Nanobody substitutions against a CARD domain-containing protein

A lone tyrosine sits on a helix among charged and polar side chains, beside a small hydrophobic patch. This is the site a nanobody covers on the target, a CARD domain-containing protein from Pseudocrenilabrinae. None of these binders was made or assayed; structures and binding effects alike are predictions.

Target sequence: FAGASVAKNHFVDERRSKLIQRVSNITPILDDLLQKDFIDEEVYADIRAHKTSQEKMRNLLSHIVKDGDTSKEAFYQVLRKHQKMLIENLIQNSTK

Starting nanobody: EVQLVESGGGLVQAGGSLRLSCVASGIEELSDSMAWYRQPPGNERDWVATIVGDFLMYADSVKGRFTVSRDNAKNTLYLQMNSLEPEDTATYYCWDHDRLIWGQGTLVTVSS

The predicted pose of the binder on its target:
């Protein structure tokens, strides 16, 4: 779209650093994203090859953000499903 | 027991505006995470917008034209749709991320 920028960034963008820091059990999230065709087998394998959860999440976010806001929304829903308490905490602490 | 009921759809000319409403009933408040989806004729349901806490998130195709909002006192979710295009023609559904329920939908038809 011309003008590109819109009013608000997606939750995934706004909480990138916290997601990298706090999400540790990545495999169920990757499994869901693969099943929904938001990542392919090559990306799935590449992410799993990283040694730390931080590197896995950082690499995953790079792929999700690059694919646009529909992918970010799918990722948000998968995060909410598998990490609900963390995600609710990150939503509630959004103010400041 | 909890139901979501959409309203406000109709026929509108391209460039026009509509405001959709989604009312929750059954004594409970709307969930903190609510969304709008739309299903164009003969196609699958597509995500349109999500509201959760202070976050307002939009599909690229509607950014700058649509605004999601809520009024908790009325237990109502809204979608303000401006600068409507024929491609916006669809049945619009509200979705509750926590209760996993859909509304029945309200039809929006945008004529050229």
């Amino acid at each position: 779209f011309a003008g590109a920028s819109v009013a608000k960034n997606h939750f995934v963008d706004e909480r990138r650093s916290k997601l990298i820091q706090r999400v540790s059990n990545i495999t169920p999230i990757l499994d869901d994203l693969l099943q929904k065709d938001f990542i392919d087998e090559e990306v799935y394998a590449d992410i799993r090859a990283h040694k730390t959860s931080q590197e896995k999440m950082r690499n995953l976010l790079s792929h999700i953000v690059k694919d646009g806001d529909t992918s970010k929304e799918a990722f948000y829903q998968v995060l909410r499903k598998h990490q609900k308490m963390l995600i609710e905490n990150l939503i509630q602490n959004s103010t400041k | 027991e909890v139901q979501l009921v959409e309203s406000g759809g109709g026929l509108v000319q391209a460039g026009g505006s509509l405001r959709l409403s989604c009312v929750a009933s059954g004594i409970e408040e709307l969930s903190d995470s609510m969304a709008w989806y739309r299903q164009p004729p003969g196609n699958e349901r597509d995500w349109v917008a999500t509201i959760v806490g202070d976050f307002l998130m939009y599909a690229d195709s509607v950014k700058g034209r649509f605004t999601v909002s809520r009024d908790n006192a009325k237990n109502t979710l809204y979608l303000q749709m401006n600068s409507l295009e024929p491609e916006d023609t669809a049945t619009y559904y509200c979705w509750d991320h926590d209760r996993l329920i859909w509304g029945q939908g309200t039809l929006v038809t945008v004529s050229s």

Numbering runs sequentially along each chain, without an antibody scheme. The target's tyrosine, Tyr76, hydrogen bonds to binder Ser33 in CDR1, the first of three variable loops. CDR2 covers target Phe11 and Ile91, CDR3 reaches target Gln77, Arg80 and Lys84, and framework Trp47 rests on target Asp69, Thr70 and Glu73. Each round makes substitutions in the parent, the best binder so far, and they carry forward only if the variant ranks higher.

Round 1 tries Met57Thr in CDR2, where methionine lies against target His10 and Phe11. The variant is predicted to bind worse. Threonine keeps only the His10 contact, so it is probably too short to span this patch.

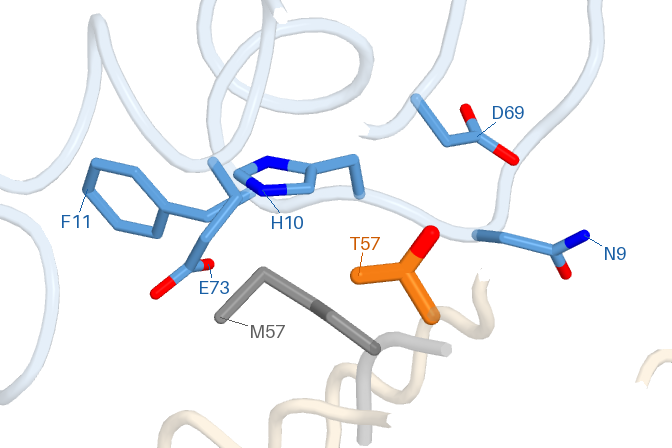
Met57Thr near target His10 and Phe11, with the old side chain gray, the new one orange and target residues blue. Dashes in these pictures mark polar contacts in a single prediction; the text follows the consensus of the predictions, so the two can differ.

Round 2, Asp98Tyr, replaces a CDR3 aspartate that forms salt bridges with target Arg80 and Lys84. Predicted binding is far weaker. Tyrosine finds no lasting partner, and binder Ser33 and Tyr37 lose their hydrogen bonds to the target. The two basic residues appear to need an opposing charge.

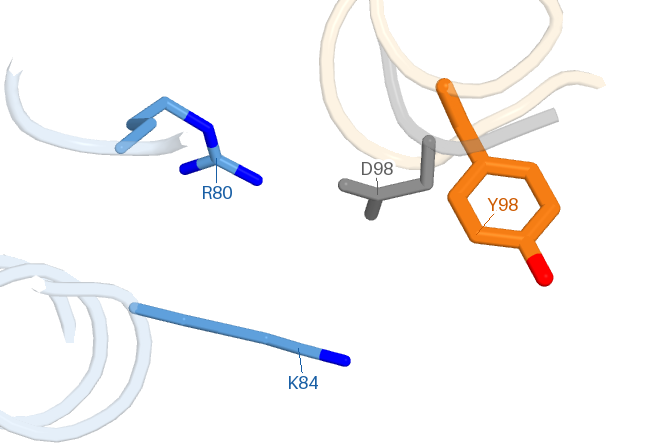
Asp98Tyr with target Arg80 and Lys84.

Round 3 makes Asp32Tyr in CDR1, where aspartate just brushes target Ile91. The ranking is essentially unchanged. The ring skims target Arg80, Glu88, Ile91 and Gln92, apparently burying too little surface to matter.

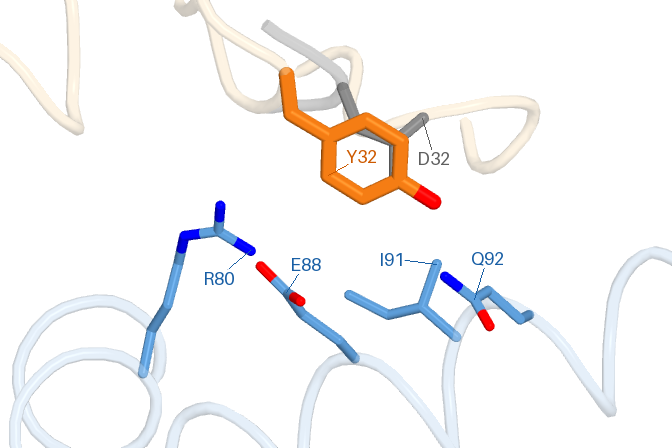
Asp32Tyr with target Arg80, Glu88, Ile91 and Gln92.

In round 4, Glu29Leu changes a CDR1 residue with no stable target contact. It ranks about level with the parent. Leucine is equally unengaged, which likely explains the indifference.

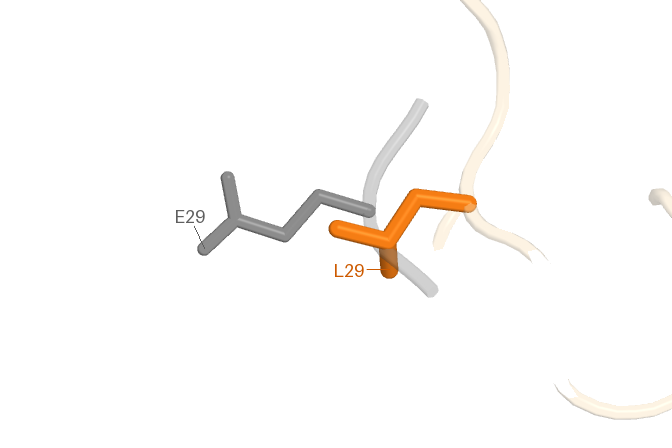
Glu29Leu, with no target residue near enough to draw.

Round 5 tries Leu56Thr in CDR2, where leucine grazes target Lys8. The variant is predicted to bind better and becomes the parent. Threonine has no steady contact itself, but binder Trp47 gains hydrogen bonds to target Thr70 and Glu73, and binder Met57 reaches target Tyr76. The benefit may be indirect, with a small polar residue letting its neighbors settle.

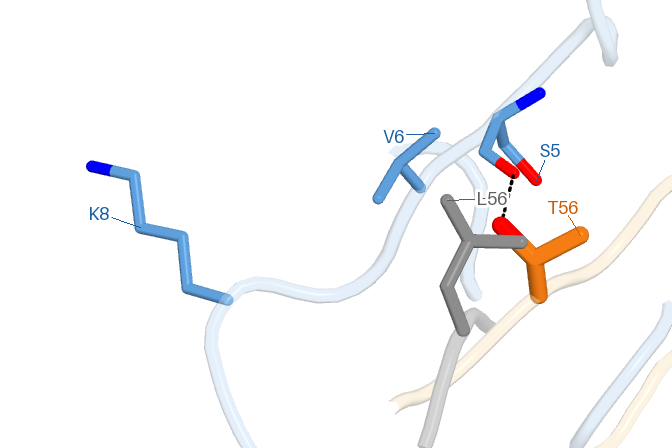
Leu56Thr with target Ser5, Val6 and Lys8.

Round 6 combines Asp32Trp + Asp54Tyr. The first aspartate lightly touches target Arg80, while the second, in CDR2, has no regular partner. The pair ranks far lower. Tryptophan only skims target Arg80 and Glu88, and tyrosine engages nothing, so the contacts leave the drop unexplained.

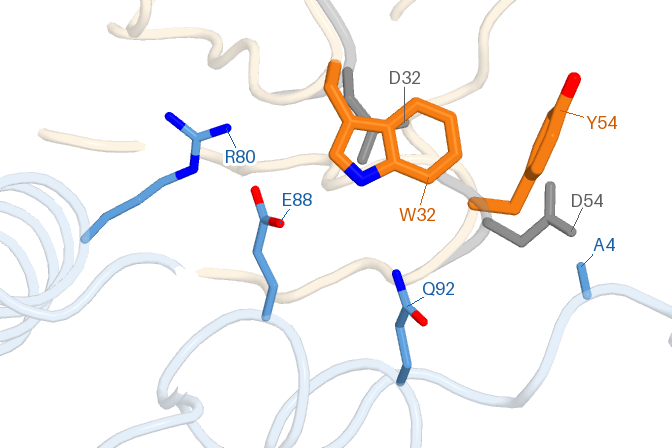
Asp32Trp + Asp54Tyr with target Ala4, Arg80, Glu88 and Gln92.

Round 7, Phe55Asn, replaces the CDR2 ring lying on target Phe11 and Ile91. It is predicted to weaken binding greatly. Asparagine hydrogen bonds to target Ser94 but gives up both hydrophobic contacts, suggesting that a polar bond cannot repay the lost burial.

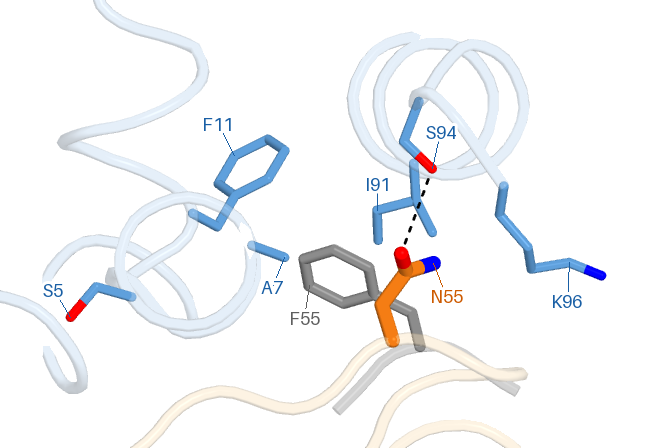
Phe55Asn with target Phe11, Ile91 and Ser94.

Round 8 is Ser33Tyr + Thr56Trp. The serine bonds to target Tyr76 and rests against Arg80, while the threonine is free. This variant is predicted to bind far worse. Binder Tyr33 hydrogen bonds to target Glu73 and Gln77, and binder Trp56 meets target Ser5, but framework Trp47 loses its bond to Glu73. Added bulk may disturb the existing fit, though neither substitution can be blamed alone.

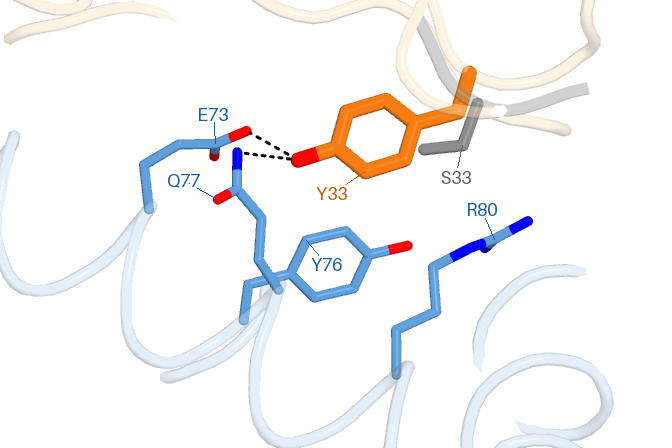
Ser33Tyr with target Glu73, Tyr76, Gln77 and Arg80.

In round 9, Val52Met + Asp98Glu lengthens a CDR2 valine touching target Ile91 and the aspartate paired with target Arg80. The result ranks lower. Methionine adds contact with Arg80 and glutamate keeps the salt bridge, yet binder Tyr37 and Trp47 lose bonds to target Gln77 and Glu73, respectively. One or both longer side chains may nudge the framework out of place.

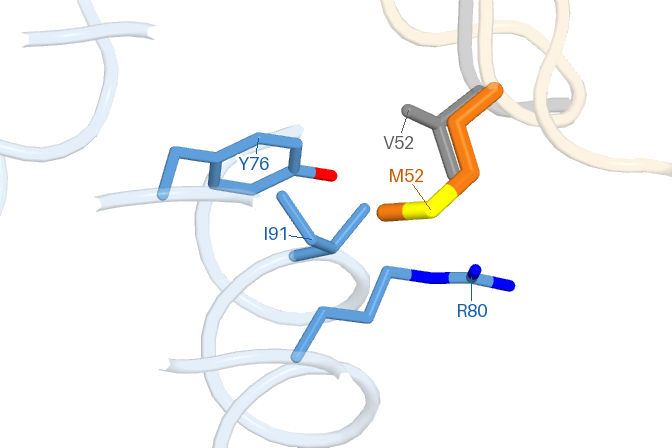
Val52Met with target Tyr76, Arg80 and Ile91.

Round 10 tries Ser33Trp + Val52Tyr, where serine contacts target Tyr76 and Arg80 and valine contacts target Ile91. It ranks far lower. No reliable bound arrangement emerges, so new contacts cannot be assigned. There is plausibly too little room for two large rings.

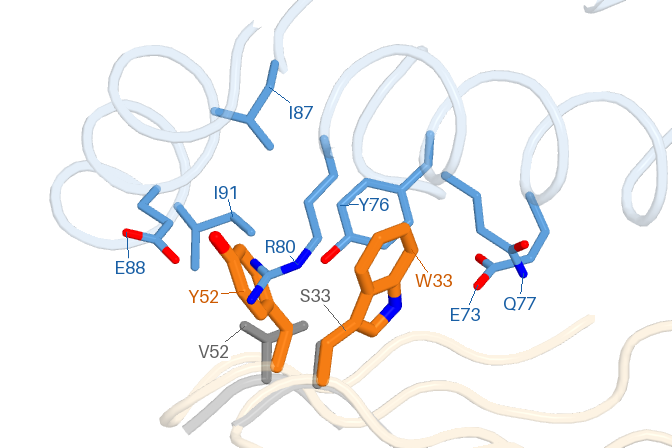
Ser33Trp + Val52Tyr laid onto the parent's pose, with target Tyr76, Arg80 and Ile91.

Round 11 makes His97Thr + Arg99Asn in CDR3. Histidine hydrogen bonds to target Glu73 and Gln77, and arginine has no lasting contact. The pair is predicted to strengthen binding, and both substitutions enter the parent. Threonine sits against Gln77 without either bond, while asparagine stays free. A compact residue may fit better, or less positive charge may suit target Arg80 and Lys84, but the contacts establish neither explanation.

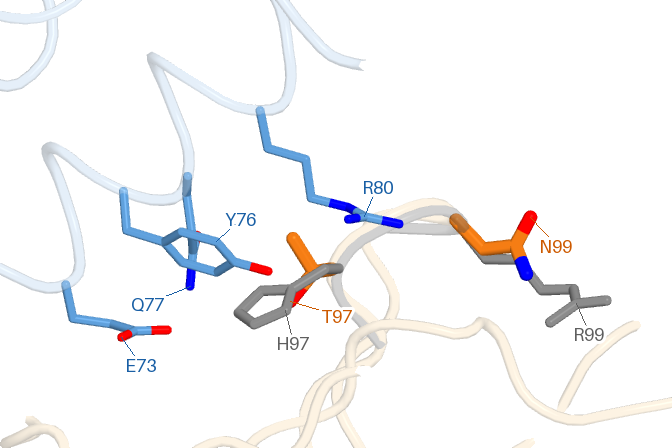
His97Thr + Arg99Asn with target Glu73, Tyr76, Gln77 and Arg80.

Round 12 is Asp32Ala + Thr56Ile. The aspartate now lies near the like charge of target Glu88, and the threonine has no partner. Predicted binding is much worse. Alanine grazes target Arg80, isoleucine stays unengaged, and the contacts that binder Trp47 and Met57 gained in round 5 disappear. That pattern points toward the loss of threonine, although alanine may contribute.

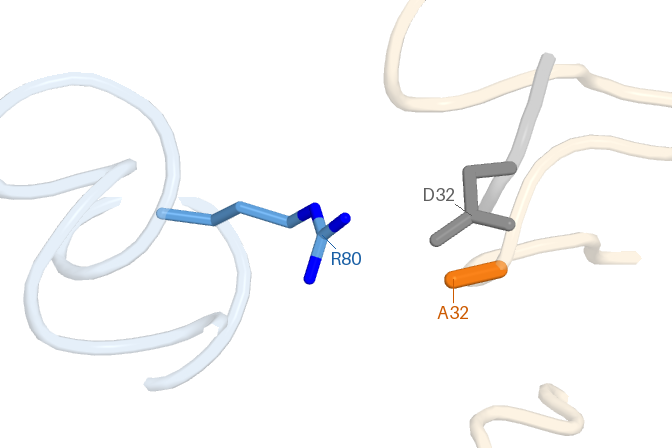
Asp32Ala with target Arg80.

Round 13, Ala59Lys, changes a CDR2 alanine nestled against target Asp69. The variant ranks lower. Despite its opposite charge, lysine hardly meets Asp69, and binder Trp47 loses its hold on target Thr70 and its bond to Glu73. The long side chain probably fits this spot poorly.

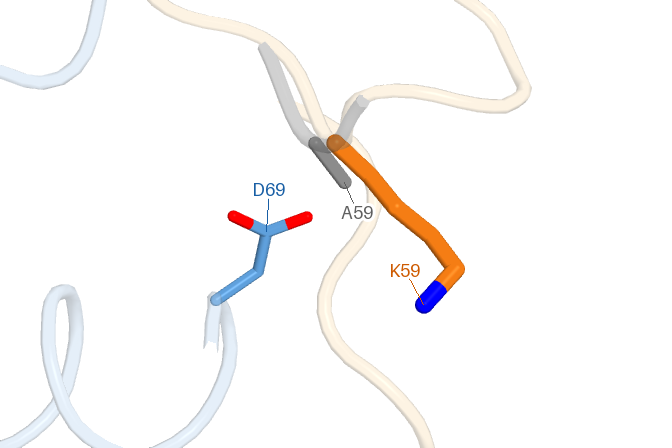
Ala59Lys with target Asp69.

Round 14 combines Ala35Pro + Thr56Leu, changing a CDR1 alanine that brushes target Glu73 and the free threonine. It is predicted to bind worse. Proline skims target Glu73 and Gln77, and leucine grazes target Lys8. The nanobody shifts, losing hydrogen bonds to target Tyr76 and Gln77. Undoing round 5 likely costs something, and proline may also distort the backbone.

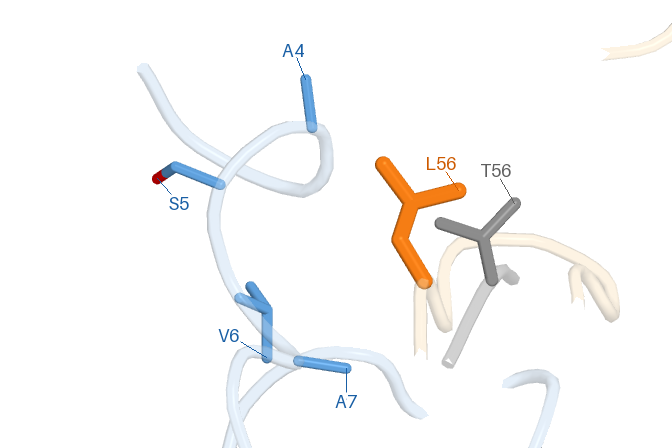
Thr56Leu with target Ala4, Ser5, Val6 and Ala7.

In round 15, Asp54Ser + Ala59Gly alters an unpartnered aspartate and the alanine on target Asp69. Predicted binding stays about the same, so the parent is retained. Serine makes no steady contact and glycine only brushes Asp69, suggesting that the alanine's methyl group contributes little.

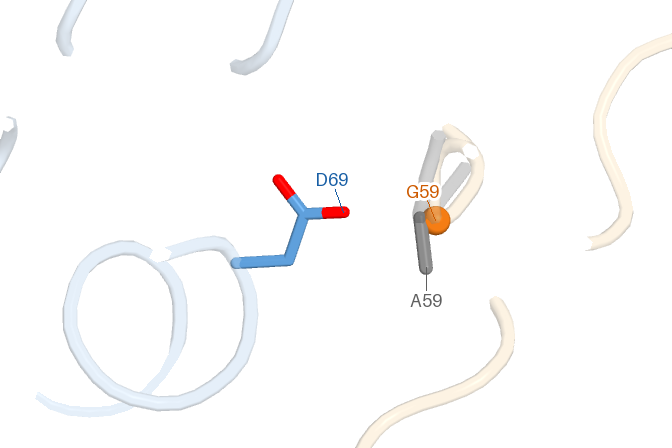
Ala59Gly with target Asp69.

Round 16 tries Phe55Tyr + Leu100Glu. Phenylalanine lies against target Phe11, Ile91, Ser94 and Thr95, while the CDR3 leucine has no stable contact. The variant ranks higher and becomes the parent. Tyrosine keeps most of the ring's packing and adds a hydrogen bond to target Glu14. Glutamate just reaches target Lys81, and binder Asp98 regains its salt bridge to target Lys84. Both the hydroxyl and the extra negative charge near a basic patch could help, but their effects are not separated.

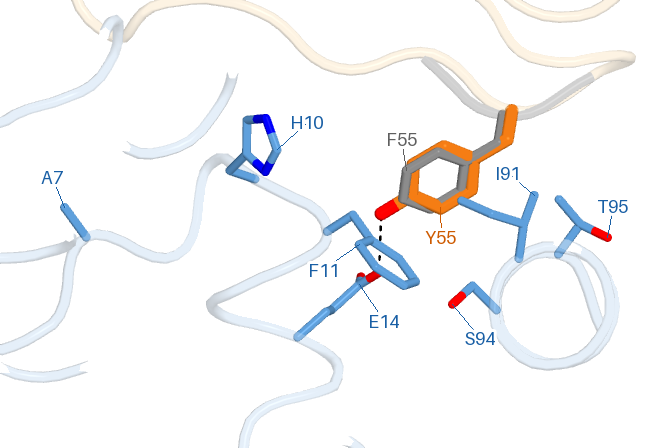
Phe55Tyr with target Phe11, Glu14, Ile91 and Ser94.

Round 17 makes Asp32Pro + Ser33Tyr. The aspartate grazes target Arg80, and the serine still bonds to target Tyr76. The pair is predicted to weaken binding sharply. Proline has no steady contact, while tyrosine presses on target Tyr76, Gln77 and Arg80 and bonds to Glu73. Binder Trp95 loses target Gln77, and binder Asp98 loses target Lys84. As in round 8, crowding is a likely cause, though proline may share the blame.

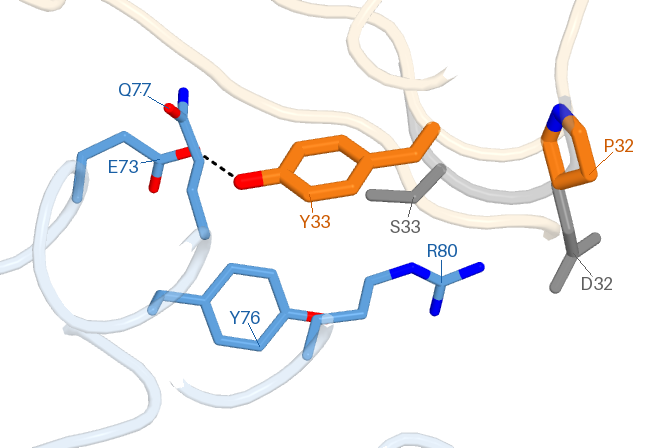
Asp32Pro + Ser33Tyr with target Glu73, Tyr76, Gln77 and Arg80.

The best design comes from round 16 and carries Phe55Tyr + Leu56Thr + His97Thr + Arg99Asn + Leu100Glu. It is predicted to bind far better than the starting nanobody, with a confidently modelled interface.

Final nanobody: EVQLVESGGGLVQAGGSLRLSCVASGIEELSDSMAWYRQPPGNERDWVATIVGDYTMYADSVKGRFTVSRDNAKNTLYLQMNSLEPEDTATYYCWDTDNEIWGQGTLVTVSS

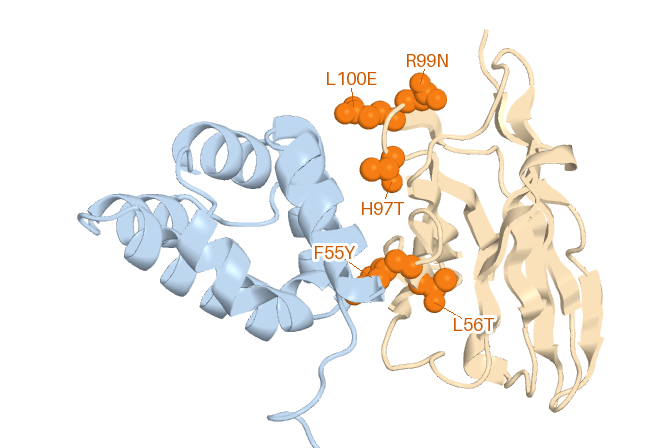
The final complex, with the target pale blue, the binder pale orange and side chains that differ from the start as orange spheres.

Over the target's hydrophobic patch, the predictions favor an aromatic ring at binder position 55, where tyrosine covers target Phe11 and Ile91 and also bonds to Glu14, and a long methionine at binder position 57. Opposite target Arg80 and Lys84 they favor an aspartate at binder position 98, in a CDR3 that also carries Thr97, Asn99 and Glu100, though those three were only changed in pairs. They also favor compact residues at binder positions 33, 52, 56 and 59 (serine, valine, threonine and alanine). These appear to leave room for binder Tyr37, Trp47, Thr50 and Trp95 to hydrogen bond along the target helix bearing Thr70, Glu73 and Gln77.

The predictions argue against removing the binder's ring at 55 or charge at 98, shortening its residue 57, or placing lysine at 59. Every variant that enlarges binder Ser33, Val52 or Thr56 also ranks lower, though always with a second substitution present. On this surface, new contacts from bulky side chains seldom appear to repay the hydrogen bonds they displace.